# Fitting a nanobody to a DUF4031 domain protein

A tryptophan, carrying the largest side chain of the standard amino acids, sits on a helix of the target, a DUF4031 domain-containing protein from Actinomycetota. Our binder is a 122-residue nanobody whose starting pose gathers around that ring. All the structures and binding effects described here come from a structure prediction model, and none from a laboratory test.

Target sequence: MIYVDSPVWPAHGRLWAHLVSDTSLAELHIFAELLGAPRRGFDRDHYDIPSERVPVAIWLGAQATTSRHIARMLRAAGLRRPKHLTTPRPDLPVFLG

Starting nanobody: QVQLVESGGGSVQPGGSLRLSCVVSGYGVSTFSKGWFRQVPGKGLEWVSGINPKDGNTYYADSVKGRFTISQDNAKNTVYLQMNSLKPEDTAMYYCAARDNSRYSIAESLYWGKGTQVTVSS

Modelled complex:
Amino acid sequence: MIYVDSPVWPAHGRLWAHLVSDTSLAELHIFAELLGAPRRGFDRDHYDIPSERVPVAIWLGAQATTSRHIARMLRAAGLRRPKHLTTPRPDLPVFLG
Amino acid sequence: QVQLVESGGGSVQPGGSLRLSCVVSGYGVSTFSKGWFRQVPGKGLEWVSGINPKDGNTYYADSVKGRFTISQDNAKNTVYLQMNSLKPEDTAMYYCAARDNSRYSIAESLYWGKGTQVTVSS
Repeated sequence: MIYVDSPVWPAHGRLWAHLVSDTSLAELHIFAELLGAPRRGFDRDHYDIPSERVPVAIWLGAQATTSRHIARMLRAAGLRRPKHLTTPRPDLPVFLG
Repeated sequence: QVQLVESGGGSVQPGGSLRLSCVVSGYGVSTFSKGWFRQVPGKGLEWVSGINPKDGNTYYADSVKGRFTISQDNAKNTVYLQMNSLKPEDTAMYYCAARDNSRYSIAESLYWGKGTQVTVSS
């Protein structure tokens, strides 16, 4: 599942939120691509996304959650196993074909 | 069993208008989020607009704000995209998308139409 917190982190004249997956980095990268979040916004285990993108993330199926929950998941990153190395199937229809 | 059928695409001159429609059919689709993506050949997908079925809030990409309006007819499970002041850079295949909010997997929660072509040129 994809999670997003409230956009409360100021940087570069904008407010930012964290985007994480509780499943895999592969899921997170696919979601970020659909969201239009650039790869440079990725930092080890999450994306930083600007406040303008938070409603789009929720529309795409990210679950709004607390910064505390996000922080717990990031601290437990060593426990987040890449058990989905074979899971990301490109089930998006005709976009590339 | 969920199906999305777009219509309303075509060719217009710059500054013109088009209205896209998408009929969403299937069990439980009235609760799905609905929206539009577009793709220029050889480029990635771009999210255009979305509407949340719960609160009716609408969302737009910065590139289309003030020119495009998303709306829905809940009785018909139909979502519309009114496109005004069209520019050549709006030329793309436009896809209707719907999201089943009861599913957690992105790949299994998104449904797509076949697309409708919009061409803006002189």

Residues are numbered sequentially along each chain, without an antibody numbering scheme. CDR1, CDR2 and CDR3 are the nanobody's variable loops, and the framework is the scaffold that bears them.

The tryptophan is target Trp59. At the start, binder Ser33, Phe37 and Trp47 rest against it, while the backbones of binder Lys34 and Ile51 hydrogen-bond to it. Nearby, binder Tyr59 meets target Pro55, and binder Arg99 hydrogen-bonds to the backbone of target Leu60. Binder Tyr104 and Ile106 reach target Met1 and Phe31, respectively. Each mutant is made from the running best, initially this starting design, and compared with it.

## 1. Ser33 to Asn

Replacing Ser33 with Asn in CDR1 is predicted to strengthen binding. Serine simply lies against target Trp59, whereas asparagine keeps that contact and adds a hydrogen bond to the tryptophan's backbone. Its amide reaches farther than a serine hydroxyl, which plausibly explains the gain.

Elsewhere, binder Tyr59 picks up target Trp59 and binder Ile106 picks up target Leu34. Binder Arg99 and Trp112 let go of target Gly61 and Leu92, respectively. This mutant becomes the running best.

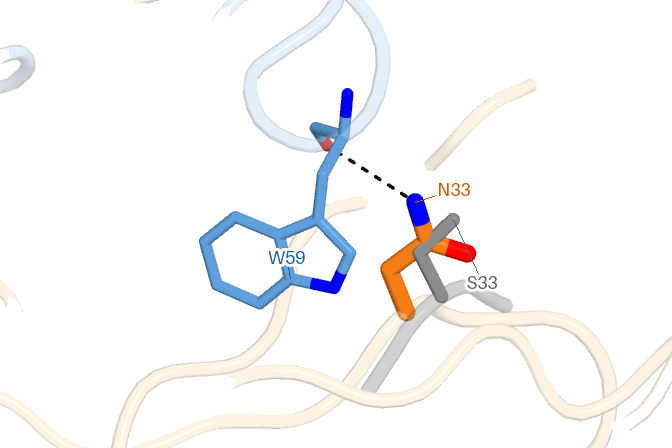
Ser33 to Asn beside target Trp59, with the old side chain in gray, the new one in orange and the target in blue. Dashes in these pictures mark polar contacts in a single prediction; the text goes by what most predictions agree on, which may be fewer bonds.

## 2. Asn101 to Ile and Ile106 to Val

With Asn101 to Ile and Ile106 to Val, both in CDR3, the modelled interface improves. Asn101 has no lasting contact with the target, but isoleucine settles against target Gly61. Glycine has no side chain, so a nonpolar group can approach its backbone closely. Val106 is a carbon smaller than isoleucine yet still reaches target Phe31 and Leu34.

The new contact is a tempting explanation, but the replacements arrive together and neither can claim the credit. Both are carried forward.

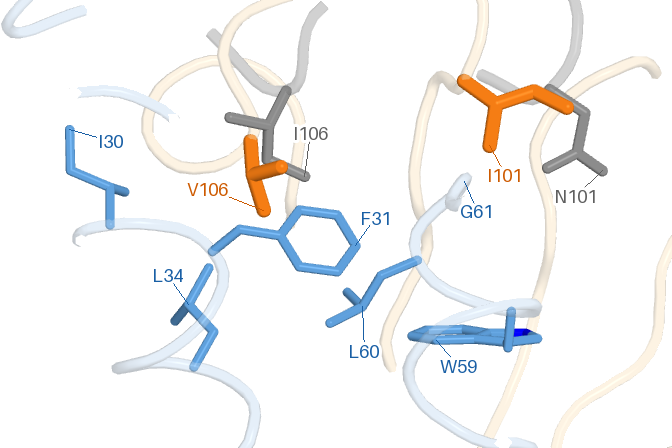
Asn101 to Ile and Ile106 to Val, with target Ile30, Phe31, Leu34, Trp59, Leu60 and Gly61.

## 3. Tyr104 to Asn

Changing Tyr104 to Asn in CDR3 leaves the design about level by the score. In the running best, the tyrosine lies against target Thr23 and Glu27, while the smaller asparagine meets target Met1 instead. Binder Trp112 gains target Leu34, and binder Trp47 loses target Pro55. Either these exchanges balance or the aromatic ring contributes little. The running best is unchanged.

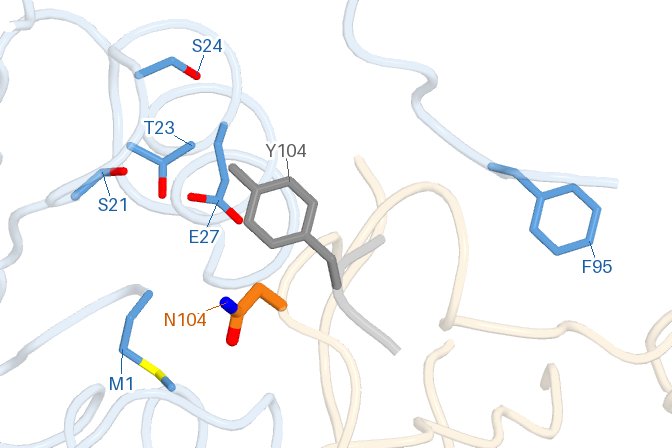
Tyr104 to Asn, with target residues including Met1, Thr23 and Glu27.

## 4. Val106 to Tyr

The mutant carrying Val106 to Tyr underperforms in silico. Valine sits against the hydrophobic pair of target Phe31 and Leu34. Tyrosine keeps Phe31, loses Leu34 and extends to target Ile2 and Glu27, and the nanobody shifts its pose. A spot that accepts valine or isoleucine is probably too tight for a long, rigid ring. Val106 stays.

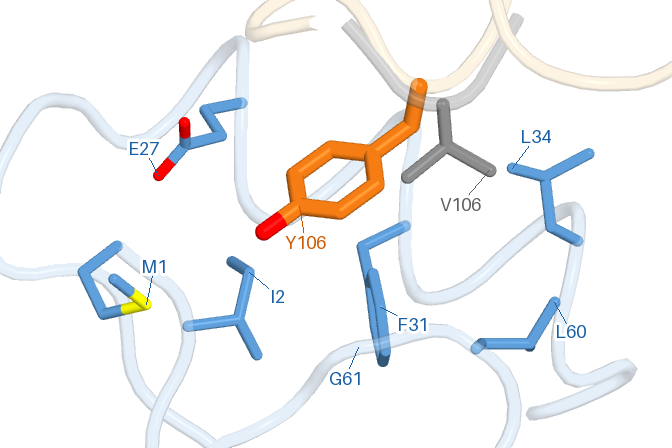
Val106 to Tyr, with target residues including Ile2, Glu27, Phe31 and Leu34.

## 5. Asn33 to Arg and Arg99 to Lys

Asn33 to Arg in CDR1, combined with Arg99 to Lys in CDR3, is inferior by the score. Arg33 still lies against target Trp59, but its hydrogen bond goes to the backbone of target Ile58. Lys99 loses the bond to the backbone of target Leu60 and only grazes that residue and Trp59. The pose also moves.

Lysine preserves arginine's charge but lacks its broad, flat array of hydrogen-bond donors, so even this conservative replacement may matter. With both positions altered, the cost cannot be assigned, and neither change is kept.

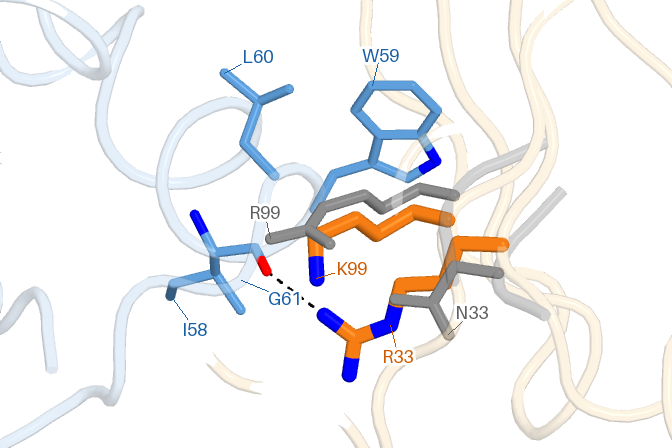
Asn33 to Arg and Arg99 to Lys, with target Ile58, Trp59, Leu60 and Gly61.

## 6. Tyr59 to Val and Leu110 to Ile

Tyr59 to Val in CDR2 and Leu110 to Ile in CDR3 together make no appreciable difference in silico. The binder's tyrosine spans target Pro55, Ile58 and Trp59, of which valine retains only Pro55. Ile110 meets target Leu34 just as leucine does, and binder Trp47 slips off target Pro55.

Losing contacts at no evident cost suggests that the tyrosine ring is dispensable, although compensation from Ile110 is possible. The running best stands.

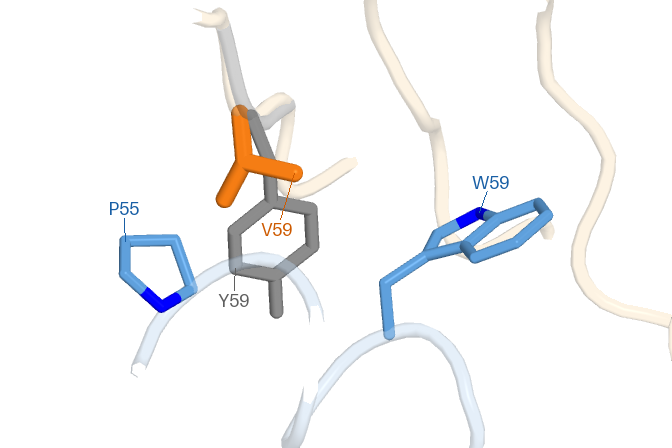
Tyr59 to Val near target Pro55 and Trp59, with the old binder laid onto the new pose.

## 7. Arg99 to Tyr

Arg99 to Tyr is predicted to weaken binding. Like arginine, tyrosine touches target Leu60 and hydrogen-bonds to its backbone, and it adds a contact with target Gly61. The pose shifts, however. The contacts alone do not explain the loss; perhaps the stiff ring makes its bond only by displacing the nanobody, or perhaps the positive charge matters. Arg99 is retained.

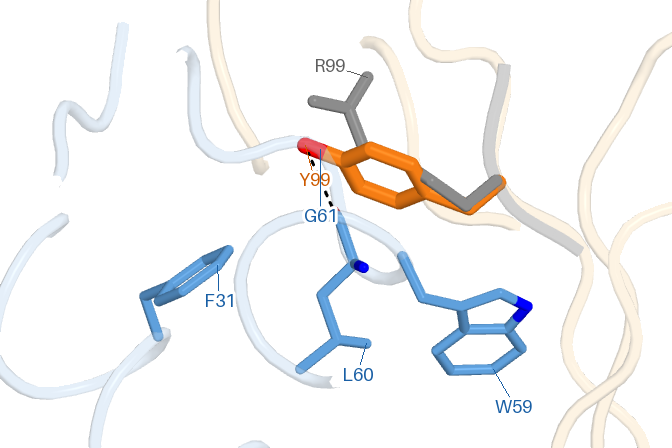
Arg99 to Tyr with target Phe31, Trp59, Leu60 and Gly61, the old binder laid onto the new pose.

## 8. Asn33 to Met and Leu110 to Tyr

When Asn33 to Met is paired with Leu110 to Tyr, the modelled interface deteriorates sharply. The model no longer places the nanobody with confidence, so there are no new contacts to interpret. Methionine has no amide to reproduce the bond from Asn33 to the backbone of target Trp59, and tyrosine brings extra bulk where Leu110 meets target Leu34. Either could be responsible, and both are discarded.

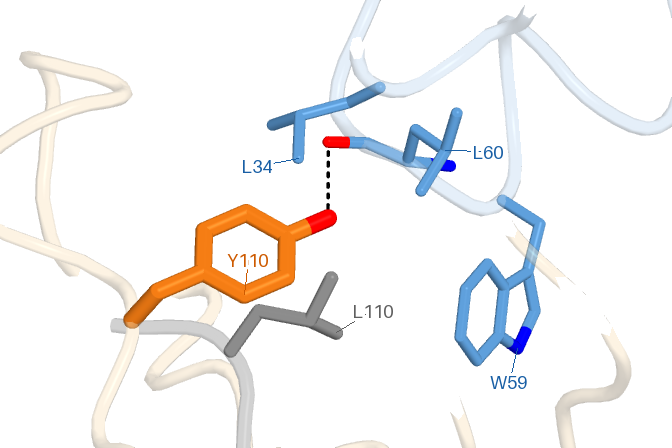
Leu110 to Tyr, with target Leu34, Trp59 and Leu60.

## 9. Glu108 to Trp

Glu108 to Trp, in CDR3, gives a mutant that is inferior by the score. Glutamate makes no persistent target contact, while tryptophan reaches target Pro90, away from the main site. Aromatic rings often pair well with proline, so this contact does not account for the result. Trading a charged group for a large hydrophobic one may disturb the loop. Glu108 remains.

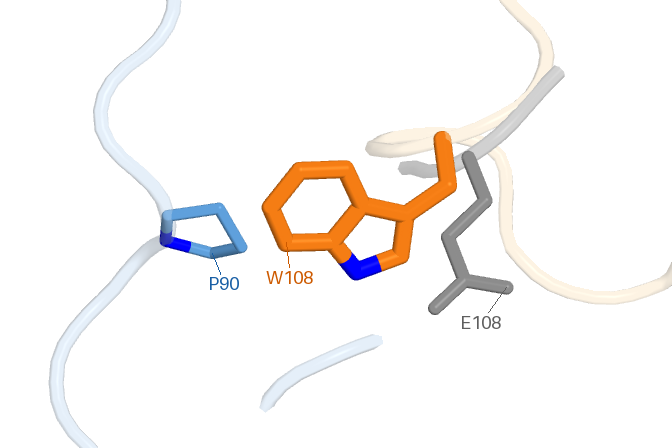
Glu108 to Trp near target Pro90, with the old binder laid onto the new pose.

## 10. Tyr104 to Ser

With Tyr104 to Ser, predicted binding is essentially unchanged. Serine gives up the tyrosine's packing against target Thr23 and Glu27 and only brushes target Met1 and Glu27. Binder Trp47 again loses target Pro55. As with asparagine, a small polar residue does about as well as the ring, strengthening the inference that tyrosine adds little here. The replacement is not adopted.

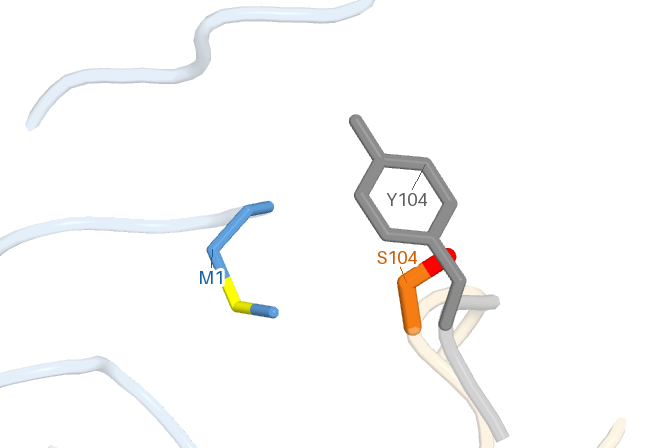
Tyr104 to Ser near target Met1, with the old binder laid onto the new pose.

## 11. Tyr59 to Leu and Tyr104 to Asp

The mutant combining Tyr59 to Leu with Tyr104 to Asp outperforms the running best in silico. Binder Leu59 drops target Ile58 but holds Pro55 and Trp59, the latter a contact that valine missed. Asp104 leaves target Thr23 and Glu27 to lie against Met1. Binder Trp112 gains target Leu34, while binder Trp47 loses target Pro55 and binder Lys34 loses its backbone hydrogen bond to target Trp59.

Leucine suits the nonpolar helix surface, and aspartate may suit the target's amino terminus, but this pair does not separate their effects. Both enter the running best.

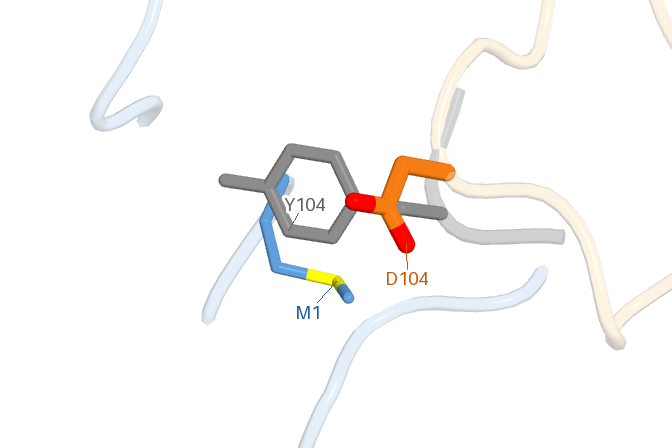
Tyr104 to Asp near target Met1, with the old binder laid onto the new pose.

## 12. Lys34 to Asn

After Lys34 to Asn in CDR1, the modelled interface deteriorates. Binder Lys34 now makes only glancing contact with target Trp59, and the asparagine mutant restores the backbone hydrogen bond, so the contacts offer no explanation. Because that bond uses the binder's main chain, it needs no particular side chain. Lysine may instead help support the nanobody's own structure, and it is kept.

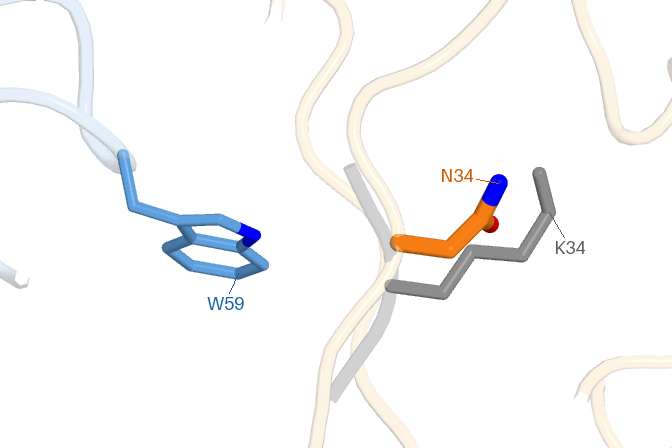
Lys34 to Asn, with target Trp59.

## 13. Pro53 to Ala

Pro53 to Ala, in CDR2, is superior by the score. Neither residue holds a contact with the target, and the differences appear elsewhere. Binder Lys34 recovers its backbone hydrogen bond to target Trp59, and binder Val106 adds target Leu60. Proline restricts backbone geometry, so alanine may let the loops settle more comfortably around the helix. This mutant becomes the running best.

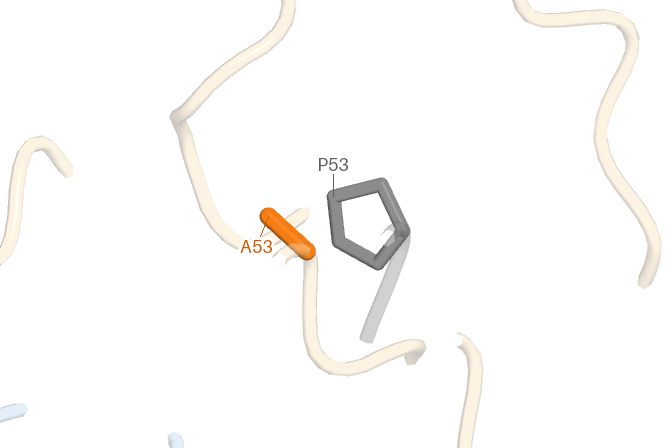
Pro53 to Ala, with no target residue close enough to be drawn.

## 14. Asn33 to Asp and Leu59 to Tyr

Asn33 to Asp together with Leu59 to Tyr is predicted to weaken binding greatly. No reliable pose emerges to compare with the running best, where both positions touch target Trp59. Aspartate resembles asparagine in shape, but it is negatively charged and cannot normally donate a hydrogen bond to a backbone carbonyl.

Since earlier designs accommodate binder Tyr59, suspicion falls on Asp33, though it is not tested alone. Neither replacement is kept.

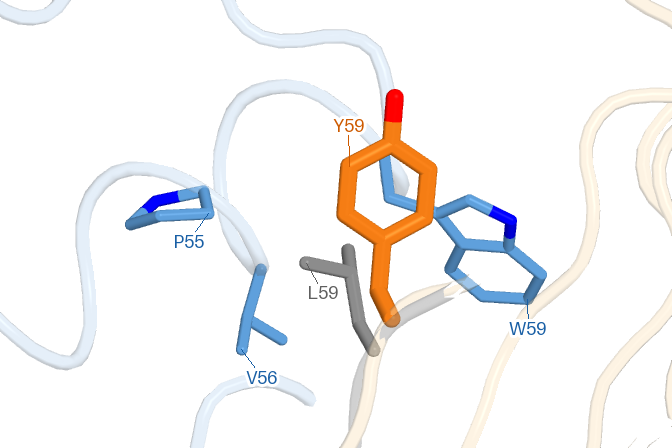
Leu59 to Tyr, with target Pro55, Val56 and Trp59.

## 15. Val106 to Ile and Leu110 to Asn

With Val106 to Ile and Leu110 to Asn, the design underperforms by a wide margin in silico. Val106 contacts target Phe31, Leu34 and Leu60, whereas isoleucine keeps only Phe31 and adds Glu27. Leu110 rests on target Leu34, but asparagine merely skims Leu34 and Leu60.

Both positions thus loosen their hold on a hydrophobic patch. The polar Asn110 is the likelier cause, given that Ile106 is tolerated earlier, but the pairing leaves this open. The running best is retained.

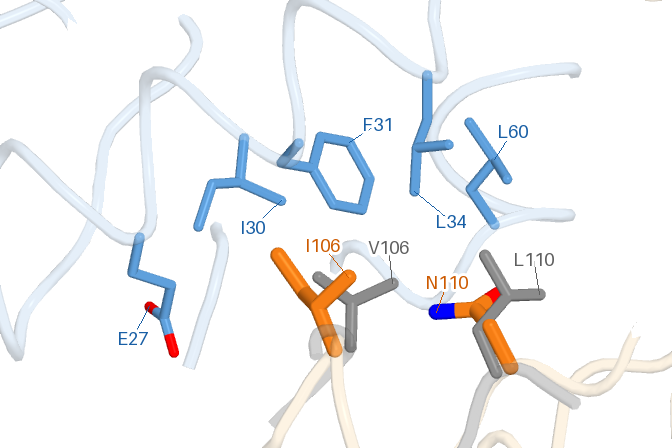
Val106 to Ile and Leu110 to Asn, with target Glu27, Ile30, Phe31, Leu34 and Leu60.

## 16. Gly35 to Met

Gly35 to Met, in CDR1, makes the modelled interface deteriorate severely. Glycine has only a faint contact with target Trp59, yet with methionine the model cannot settle on a pose. The likely reason is that glycine's missing side chain leaves the space the tryptophan ring occupies. A residue with little contact can still be important, and Gly35 stays.

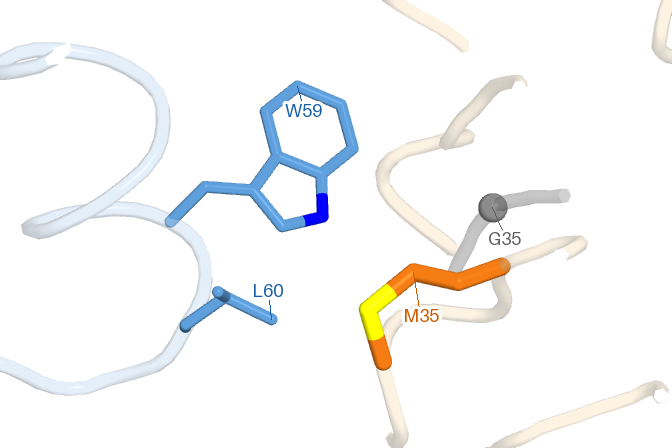
Gly35 to Met, with target Trp59 and Leu60.

## 17. Asp104 to Met

The Asp104 to Met mutant underperforms in silico. In the running best, aspartate touches target Met1 and hydrogen-bonds to its backbone, although it also lies near the like-charged target Glu27. Methionine keeps the contact and removes the repulsion but loses the bond. That bond appears to be worth more than the nearby charge costs, and Asp104 is kept.

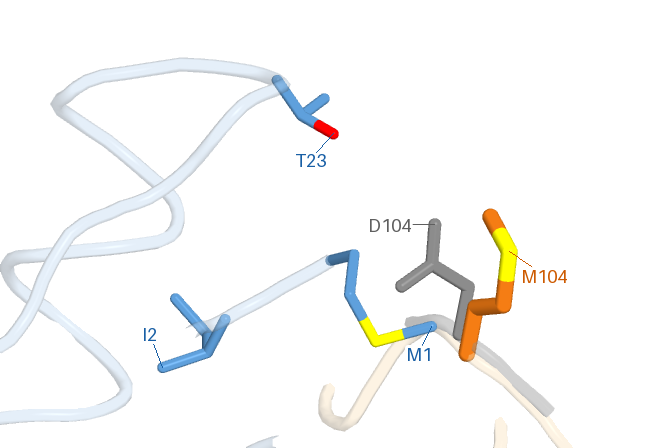
Asp104 to Met, with target Met1, Ile2 and Thr23.

## The resulting design

The best design overall is mutant 13, which carries Ser33 to Asn, Pro53 to Ala, Tyr59 to Leu, Asn101 to Ile, Tyr104 to Asp and Ile106 to Val. It far outperforms the starting nanobody in silico, although confidence in its predicted interface is only moderate.

Final nanobody: QVQLVESGGGSVQPGGSLRLSCVVSGYGVSTFNKGWFRQVPGKGLEWVSGINAKDGNTLYADSVKGRFTISQDNAKNTVYLQMNSLKPEDTAMYYCAARDISRDSVAESLYWGKGTQVTVSS

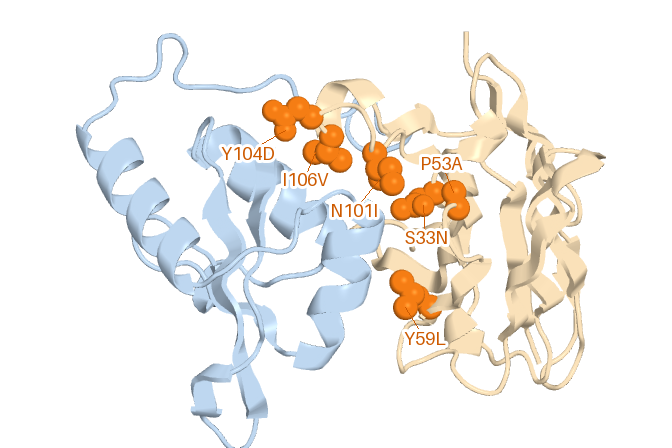
The whole final complex, with the target in pale blue, the binder in pale orange and the side chains that differ from the start as orange spheres.

## What this target wants from a binder

The predictions favor a binder that encloses target Trp59 and hydrogen-bonds to the backbone around it. On the binder, that means a neutral amide at 33, arginine at 99 for target Leu60, and glycine at 35, apparently to leave room. Framework Phe37 and Trp47, Leu59, and the backbones of Lys34 and Ile51 complete the enclosure. Just outside the interface, alanine is preferred to proline at binder position 53.

Target Phe31, Leu34 and Leu60 form a hydrophobic patch, where the predictions favor compact aliphatic residues such as binder Val106 and Leu110, backed by framework Trp112. Binder position 104 tolerates small polar residues, with aspartate able to bond to the backbone of target Met1. Binder Ile101 arrives in a favorable pair but has no steady contact in the final model, so its role is uncertain.

On the binder, the predictions argue against methionine at 35 or 104, tyrosine at 99 or 106, tryptophan at 108 and asparagine at 34. Replacing Asn33 with arginine, methionine or aspartate, or Leu110 with tyrosine or asparagine, also looks risky, though that evidence comes only from paired replacements. Across the site, they favor side chains that fit the existing pose over larger ones that merely reach more of the target.